Student: The target is bacterial 2-C-methyl-D-erythritol 2,4-cyclodiphosphate synthase.

Target sequence: MKIRVGHGYDVHRWGSDKPLILGGVEIEHHQGLVAHSDGDVVLHAVTDAVLGALALGDIGQHFPDTDERYAGADSAELLSHAVSLCQEKEFKTGNIDVTIVAQAPKMAPHIDDMRSSIAQCLKTCIDNVNVKATTTEKLGFVGREEGIACHAVVLMESF

Starting minibinder: NEELERLRVEKKAALQQYYYIKDNLYGFSEENGFYFKDPADKERAEALYARYLSLRKQVRKLLQ

Tutor: All structures and binding changes here are computed predictions, not measurements.

Student: Binder Arg56, in helix 2, rests on target Pro19 and forms a salt bridge with Glu26. How would p.Arg56Phe fare against the reference, our running best, initially the start?

Tutor: Likely better, so it becomes the reference. Phe56 gives up the bridge and lies against target Lys18 and Pro19, whose hydrocarbon surfaces probably suit a ring. Binder Leu53 also reaches that proline.

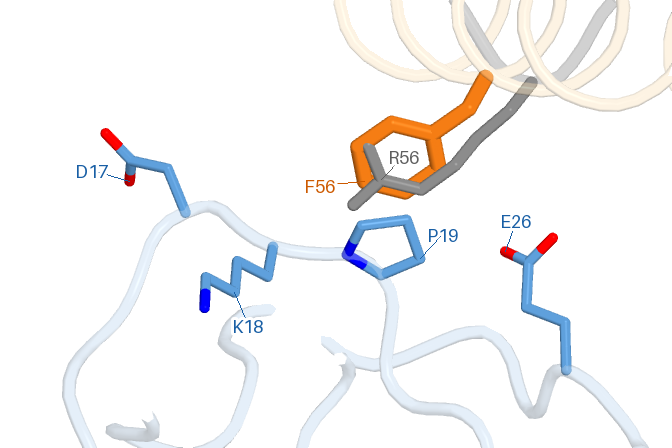
The p.Arg56Phe edit, old side chain gray and new orange, with target Lys18, Pro19 and Glu26 in blue. These views use one predicted model apiece and draw its polar contacts as dashes; a bond that most other predictions lack is treated as absent in the text.

Student: Binder loop residue Glu31 only grazes target Arg69. Would dropping p.Glu31Asp mean missing a better binder?

Tutor: No, predicted binding is about the same, and the reference stays. The shorter Asp31 makes no lasting target contact.

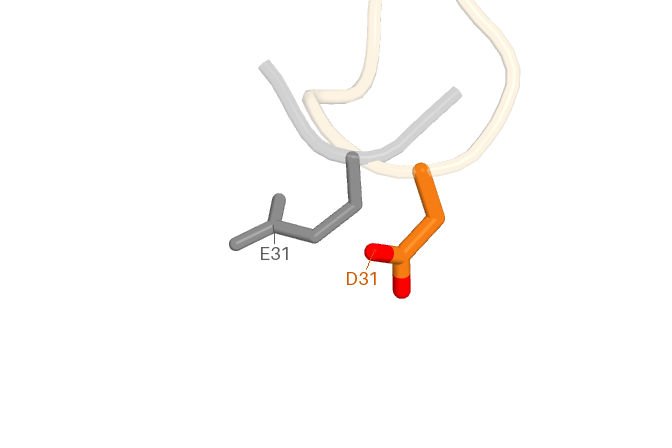
The p.Glu31Asp edit, with no target residue close enough to draw.

Student: Binder Asp23, in helix 1, touches target Gln120. Is p.Asp23Met a gain, a loss or neutral?

Tutor: A predicted gain, carried forward. Met23 settles against target Ala76 and Cys121, nonpolar neighbors that plausibly prefer methionine to a charged carboxylate.

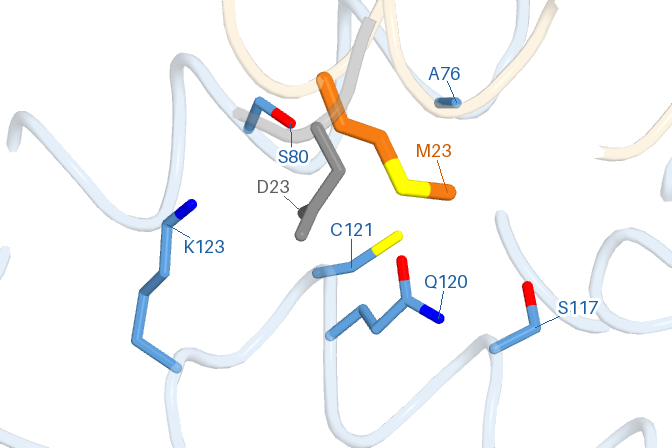
The p.Asp23Met edit with target Ala76, Gln120 and Cys121.

Student: In that same helix, Tyr19 covers target Ile21, Gly24 and Ala76. Should I expect p.Tyr19Lys to leave binding intact or change it?

Tutor: Expect a change for the better; this is the new reference. Lys19 hydrogen-bonds to the backbone of target Gly24, while binder Lys22 and Phe34 gain bonds to the target backbone at Gly72 and Arg69. These may outweigh the lost packing.

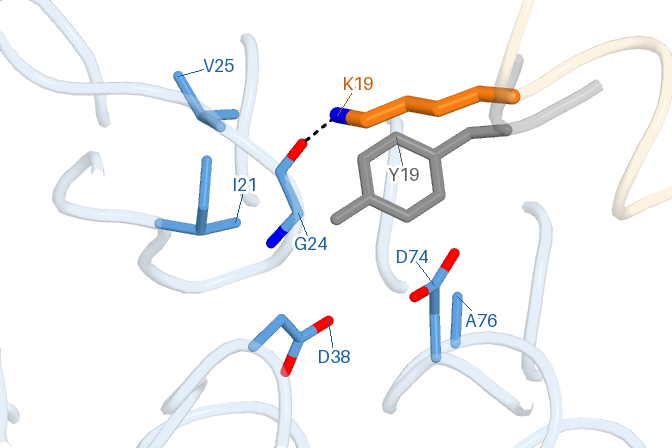
The p.Tyr19Lys edit with target Ile21, Gly24 and Ala76.

Student: Binder Tyr52, in helix 2, lies against target Pro19 and Glu26, hydrogen-bonding to the latter. Is p.Tyr52Met a good or bad idea?

Tutor: Bad; predicted binding drops sharply, so Tyr52 stays. Met52 has no stable hold on the target, suggesting that a flexible chain cannot replace the ring's broad face.

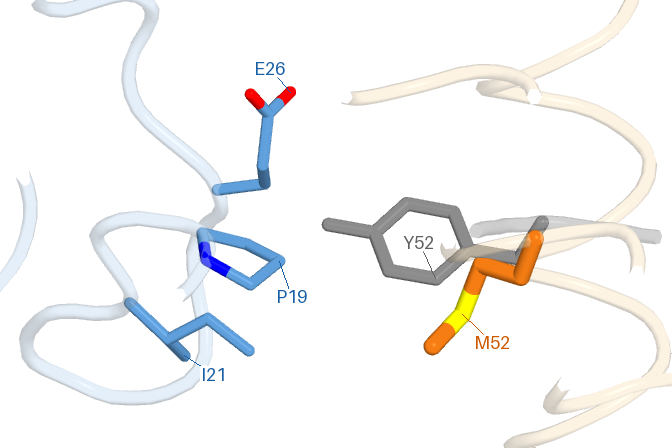
The p.Tyr52Met edit with target Pro19, Ile21 and Glu26.

Student: Were the binder to carry p.Tyr52Val, replacing that same ring on target Pro19 and Glu26, how would it fare?

Tutor: Likely far worse than the reference, which stands. Valine loses both contacts, probably because it is too short to reach.

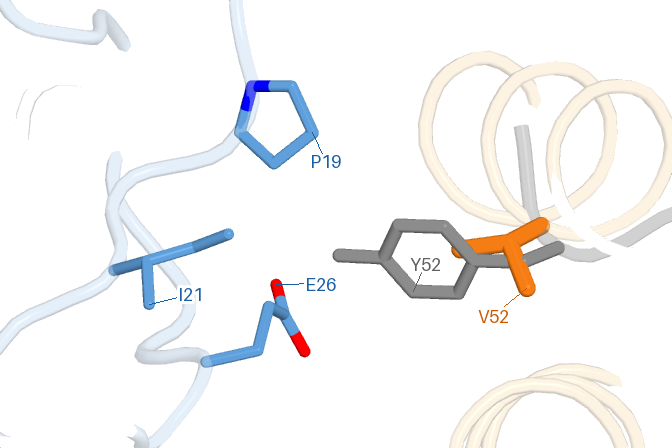
The p.Tyr52Val edit with target Pro19, Ile21 and Glu26.

Student: Binder Phe56 leans on target Lys18 and Pro19. I'm tempted to skip p.Phe56Tyr. Would I miss a better binder?

Tutor: No, it is predicted to bind about equally, so Phe56 remains. Tyrosine keeps the packing and hydrogen-bonds to the backbone of target Asp17 and Lys18. Binder Arg60 shifts away from its former backbone bonds, perhaps offsetting any benefit.

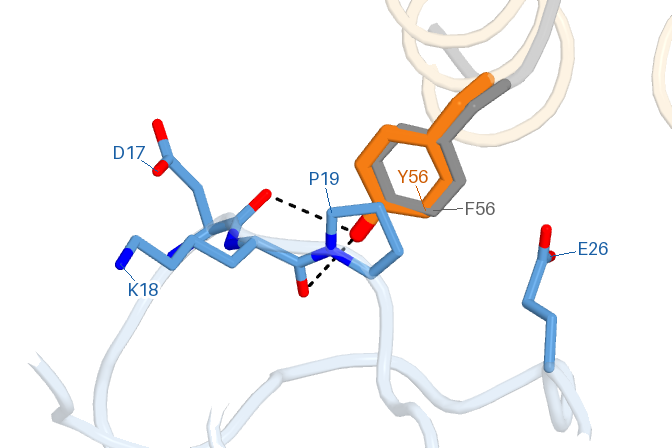
The p.Phe56Tyr edit with target Asp17, Lys18 and Pro19.

Student: Binder Tyr26, in strand 1, contacts target Glu77, and binder Asn32, in strand 2, brushes target Arg69. Label p.Tyr26Lys with p.Asn32Lys as gain, loss or neutral.

Tutor: A computed gain, and both edits join the reference. Lys26 keeps the contact with target Glu77 and adds a salt bridge, while Lys32 still only brushes Arg69. Charge pairing is a plausible reason, but this design cannot assign the credit to either edit.

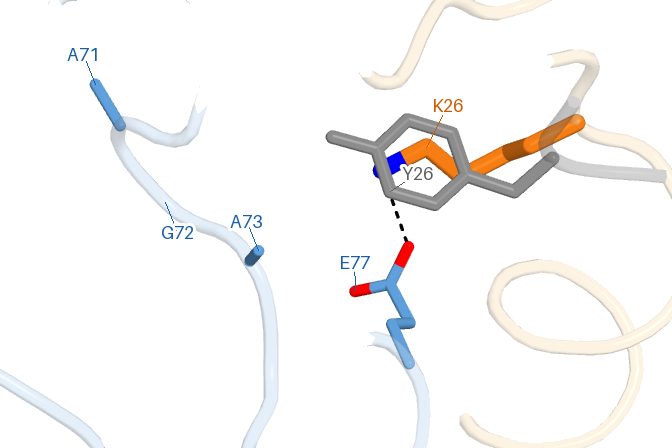
The p.Tyr26Lys edit with target Gly72, Ala73 and Glu77.

Student: Binder loop residue Glu30 has a backbone hydrogen bond to target Arg69, and Tyr52 still sits on target Pro19 and Glu26. Would p.Glu30Thr with p.Tyr52Asn leave binding intact?

Tutor: Predicted binding worsens, and neither is kept. Thr30 preserves the bond, but Asn52 hardly reaches target Glu26, and binder Lys11 loses its bridge to target Glu28. The earlier designs at 52 make ring loss the suspect, though these edits aren't separated.

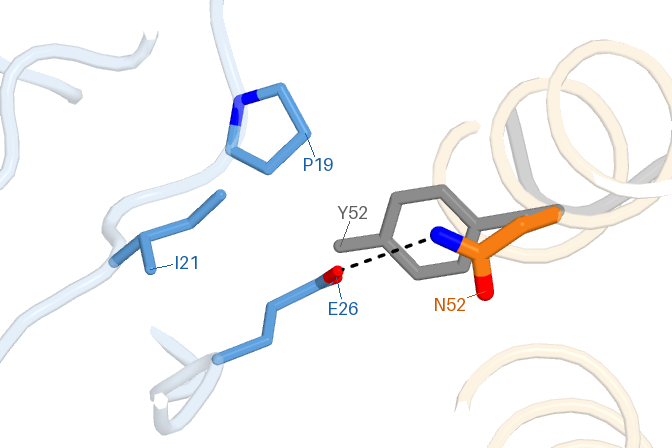
The p.Tyr52Asn edit with target Pro19, Ile21 and Glu26.

Student: Back to binder Glu31, at the fringe of target Arg69. p.Glu31Gly: good idea or bad?

Tutor: Neither, really. Modelled binding holds steady, as does the reference. Gly31 is just as peripheral, so the side chain seems dispensable.

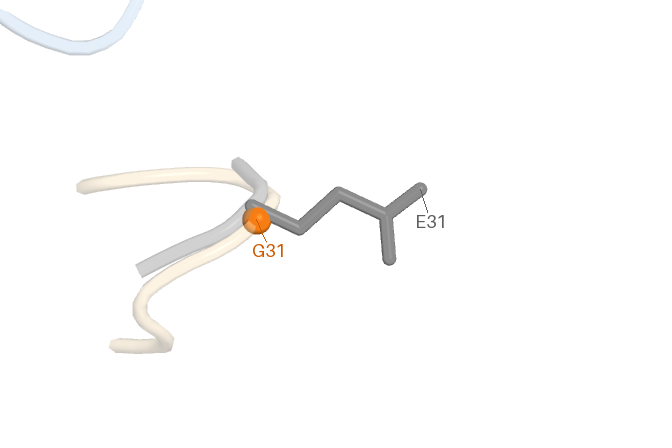
The p.Glu31Gly edit, with no target residue near enough to show.

Student: Binder Lys22, in helix 1, forms salt bridges with target Asp74 and Glu77 and bonds to the Gly72 backbone. How would p.Lys22Arg fare?

Tutor: Likely worse than the reference, so lysine stays. Arg22 touches both target acids but bridges only Asp74, and the backbone bond disappears. Its broad guanidinium group probably fits the three partners less well than a compact amine.

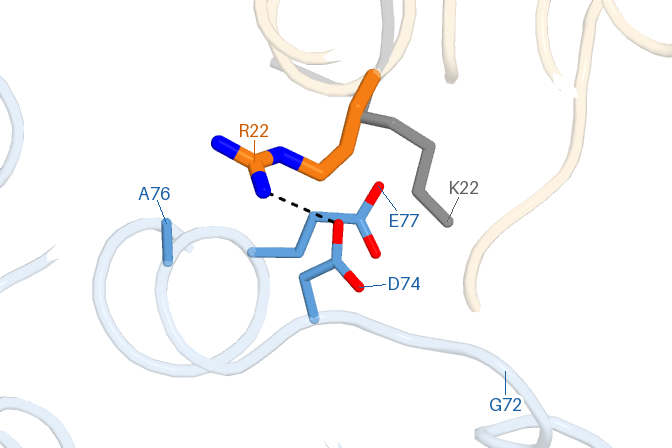
The p.Lys22Arg edit with target Gly72, Asp74 and Glu77.

Student: Then p.Phe56Met replaces the ring on target Lys18 and Pro19. Would omitting it cost me a better binder?

Tutor: No, expected binding is similar, and Phe56 stays. Met56 retains only target Pro19, hinting that covering the proline matters more here than having a ring.

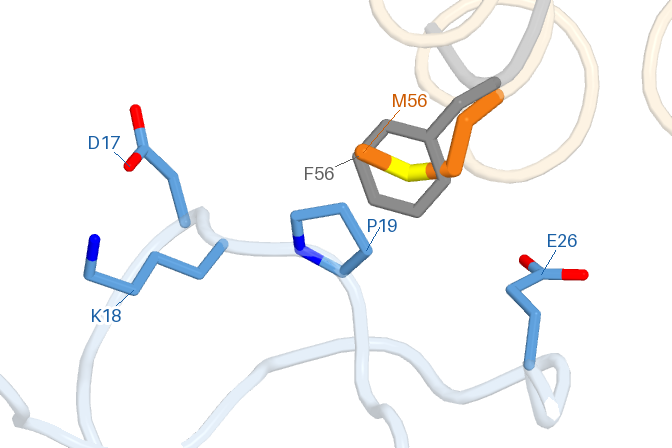
The p.Phe56Met edit with target Lys18 and Pro19.

Student: With p.Tyr52Phe, the binder loses the hydroxyl that bonds to target Glu26. Gain, loss or neutral?

Tutor: Neutral in the prediction, leaving the reference unchanged. Phe52 still presses against target Pro19 and Glu26, so the ring appears to matter more than the hydrogen bond.

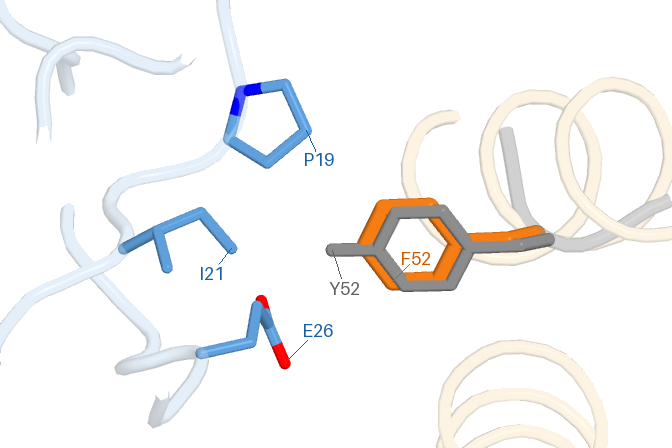
The p.Tyr52Phe edit with target Pro19, Ile21 and Glu26.

Student: Binder Lys32 skims target Arg69, and binder Arg60, in helix 2, bonds to the target backbone at Asp17 and His29. Should p.Lys32Asp with p.Arg60Lys change binding?

Tutor: They are predicted to leave it intact, and neither is adopted. Asp32 remains marginal, while Lys60 forms a salt bridge with target Asp17 that may compensate for the lost bonds.

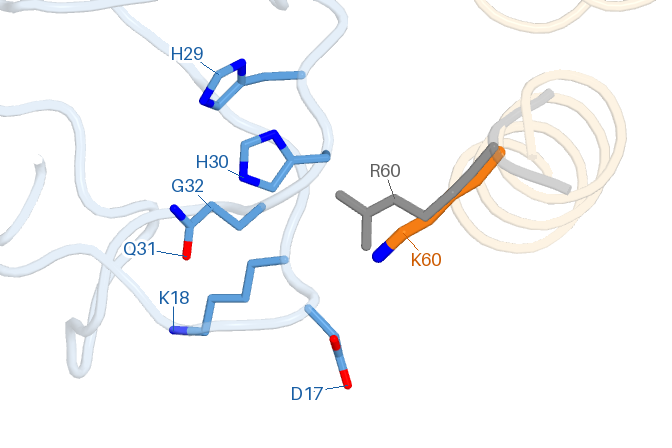
The p.Arg60Lys edit with target Asp17 and His29.

Student: Given binder Glu30's backbone bond to target Arg69, is p.Glu30Tyr a good or bad idea?

Tutor: Neither; computed binding is about level, and Glu30 stays. Tyr30 makes the same bond, which presumably depends little on the side chain.

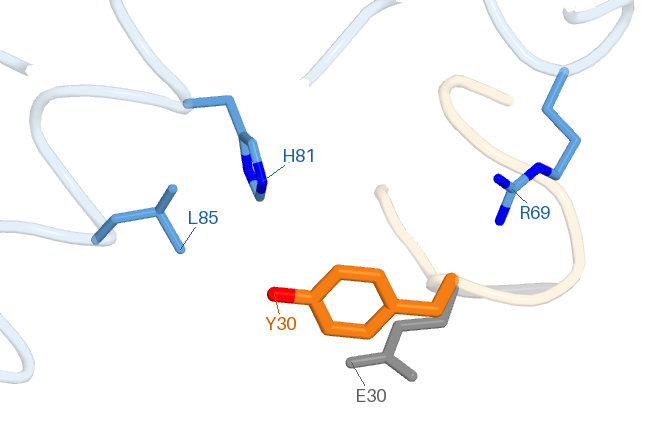
The p.Glu30Tyr edit with target Arg69, His81 and Leu85.

Student: Binder Leu15, in helix 1, scarcely meets target Glu26. How would a design carrying p.Leu15Tyr compare?

Tutor: Likely on par with the reference, so it isn't kept. Tyr15 reaches target Ile21; the contacts don't explain why that brings no benefit.

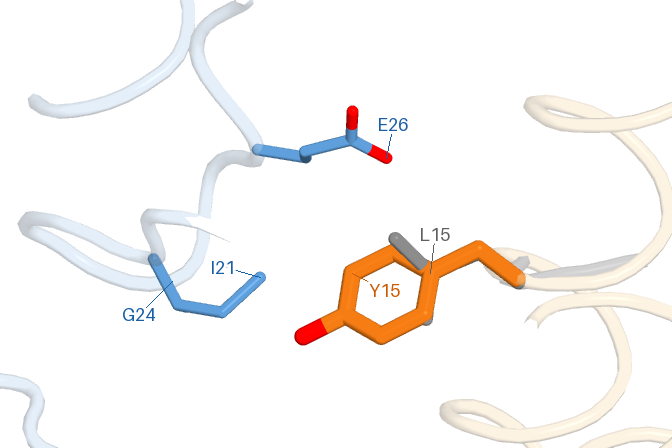
The p.Leu15Tyr edit with target Ile21, Gly24 and Glu26.

Student: Which design is best overall?

Tutor: The one with p.Tyr19Lys, p.Asp23Met, p.Tyr26Lys, p.Asn32Lys and p.Arg56Phe. It has a confidently modelled interface and is predicted to bind far better than the start.

Its sequence: NEELERLRVEKKAALQQYKYIKMNLKGFSEEKGFYFKDPADKERAEALYARYLSLFKQVRKLLQ

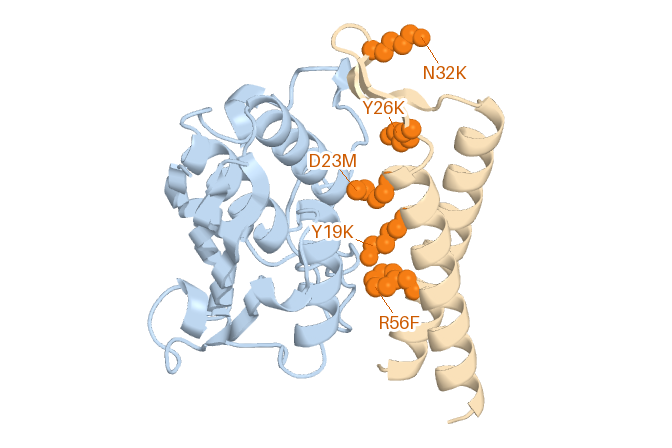
The final complex, target pale blue and binder pale orange, with side chains that differ from the start as orange spheres.

Student: What does this target want from a binder?

Tutor: Around target Pro19 and Glu26, the predictions favor an aromatic ring at binder position 52, either tyrosine or phenylalanine, and a large, mostly nonpolar side chain at 56, where phenylalanine, tyrosine and methionine are comparable.

At the acidic target patch of Asp74 and Glu77, they favor binder Lys22, and possibly Lys26, which is tested only alongside Lys32. They also favor Lys19 toward the target Gly24 backbone and Met23 against target Ala76. Binder Phe28 and Phe34 cover target Tyr70 and His81, and binder Arg8 and Lys11 pair with target Glu28, though no edit tests those four.

Binder positions 15, 30, 31, 32 and 60 look more tolerant. The predictions argue against methionine, valine and probably asparagine at 52, and against arginine at 22, even though it preserves the charge.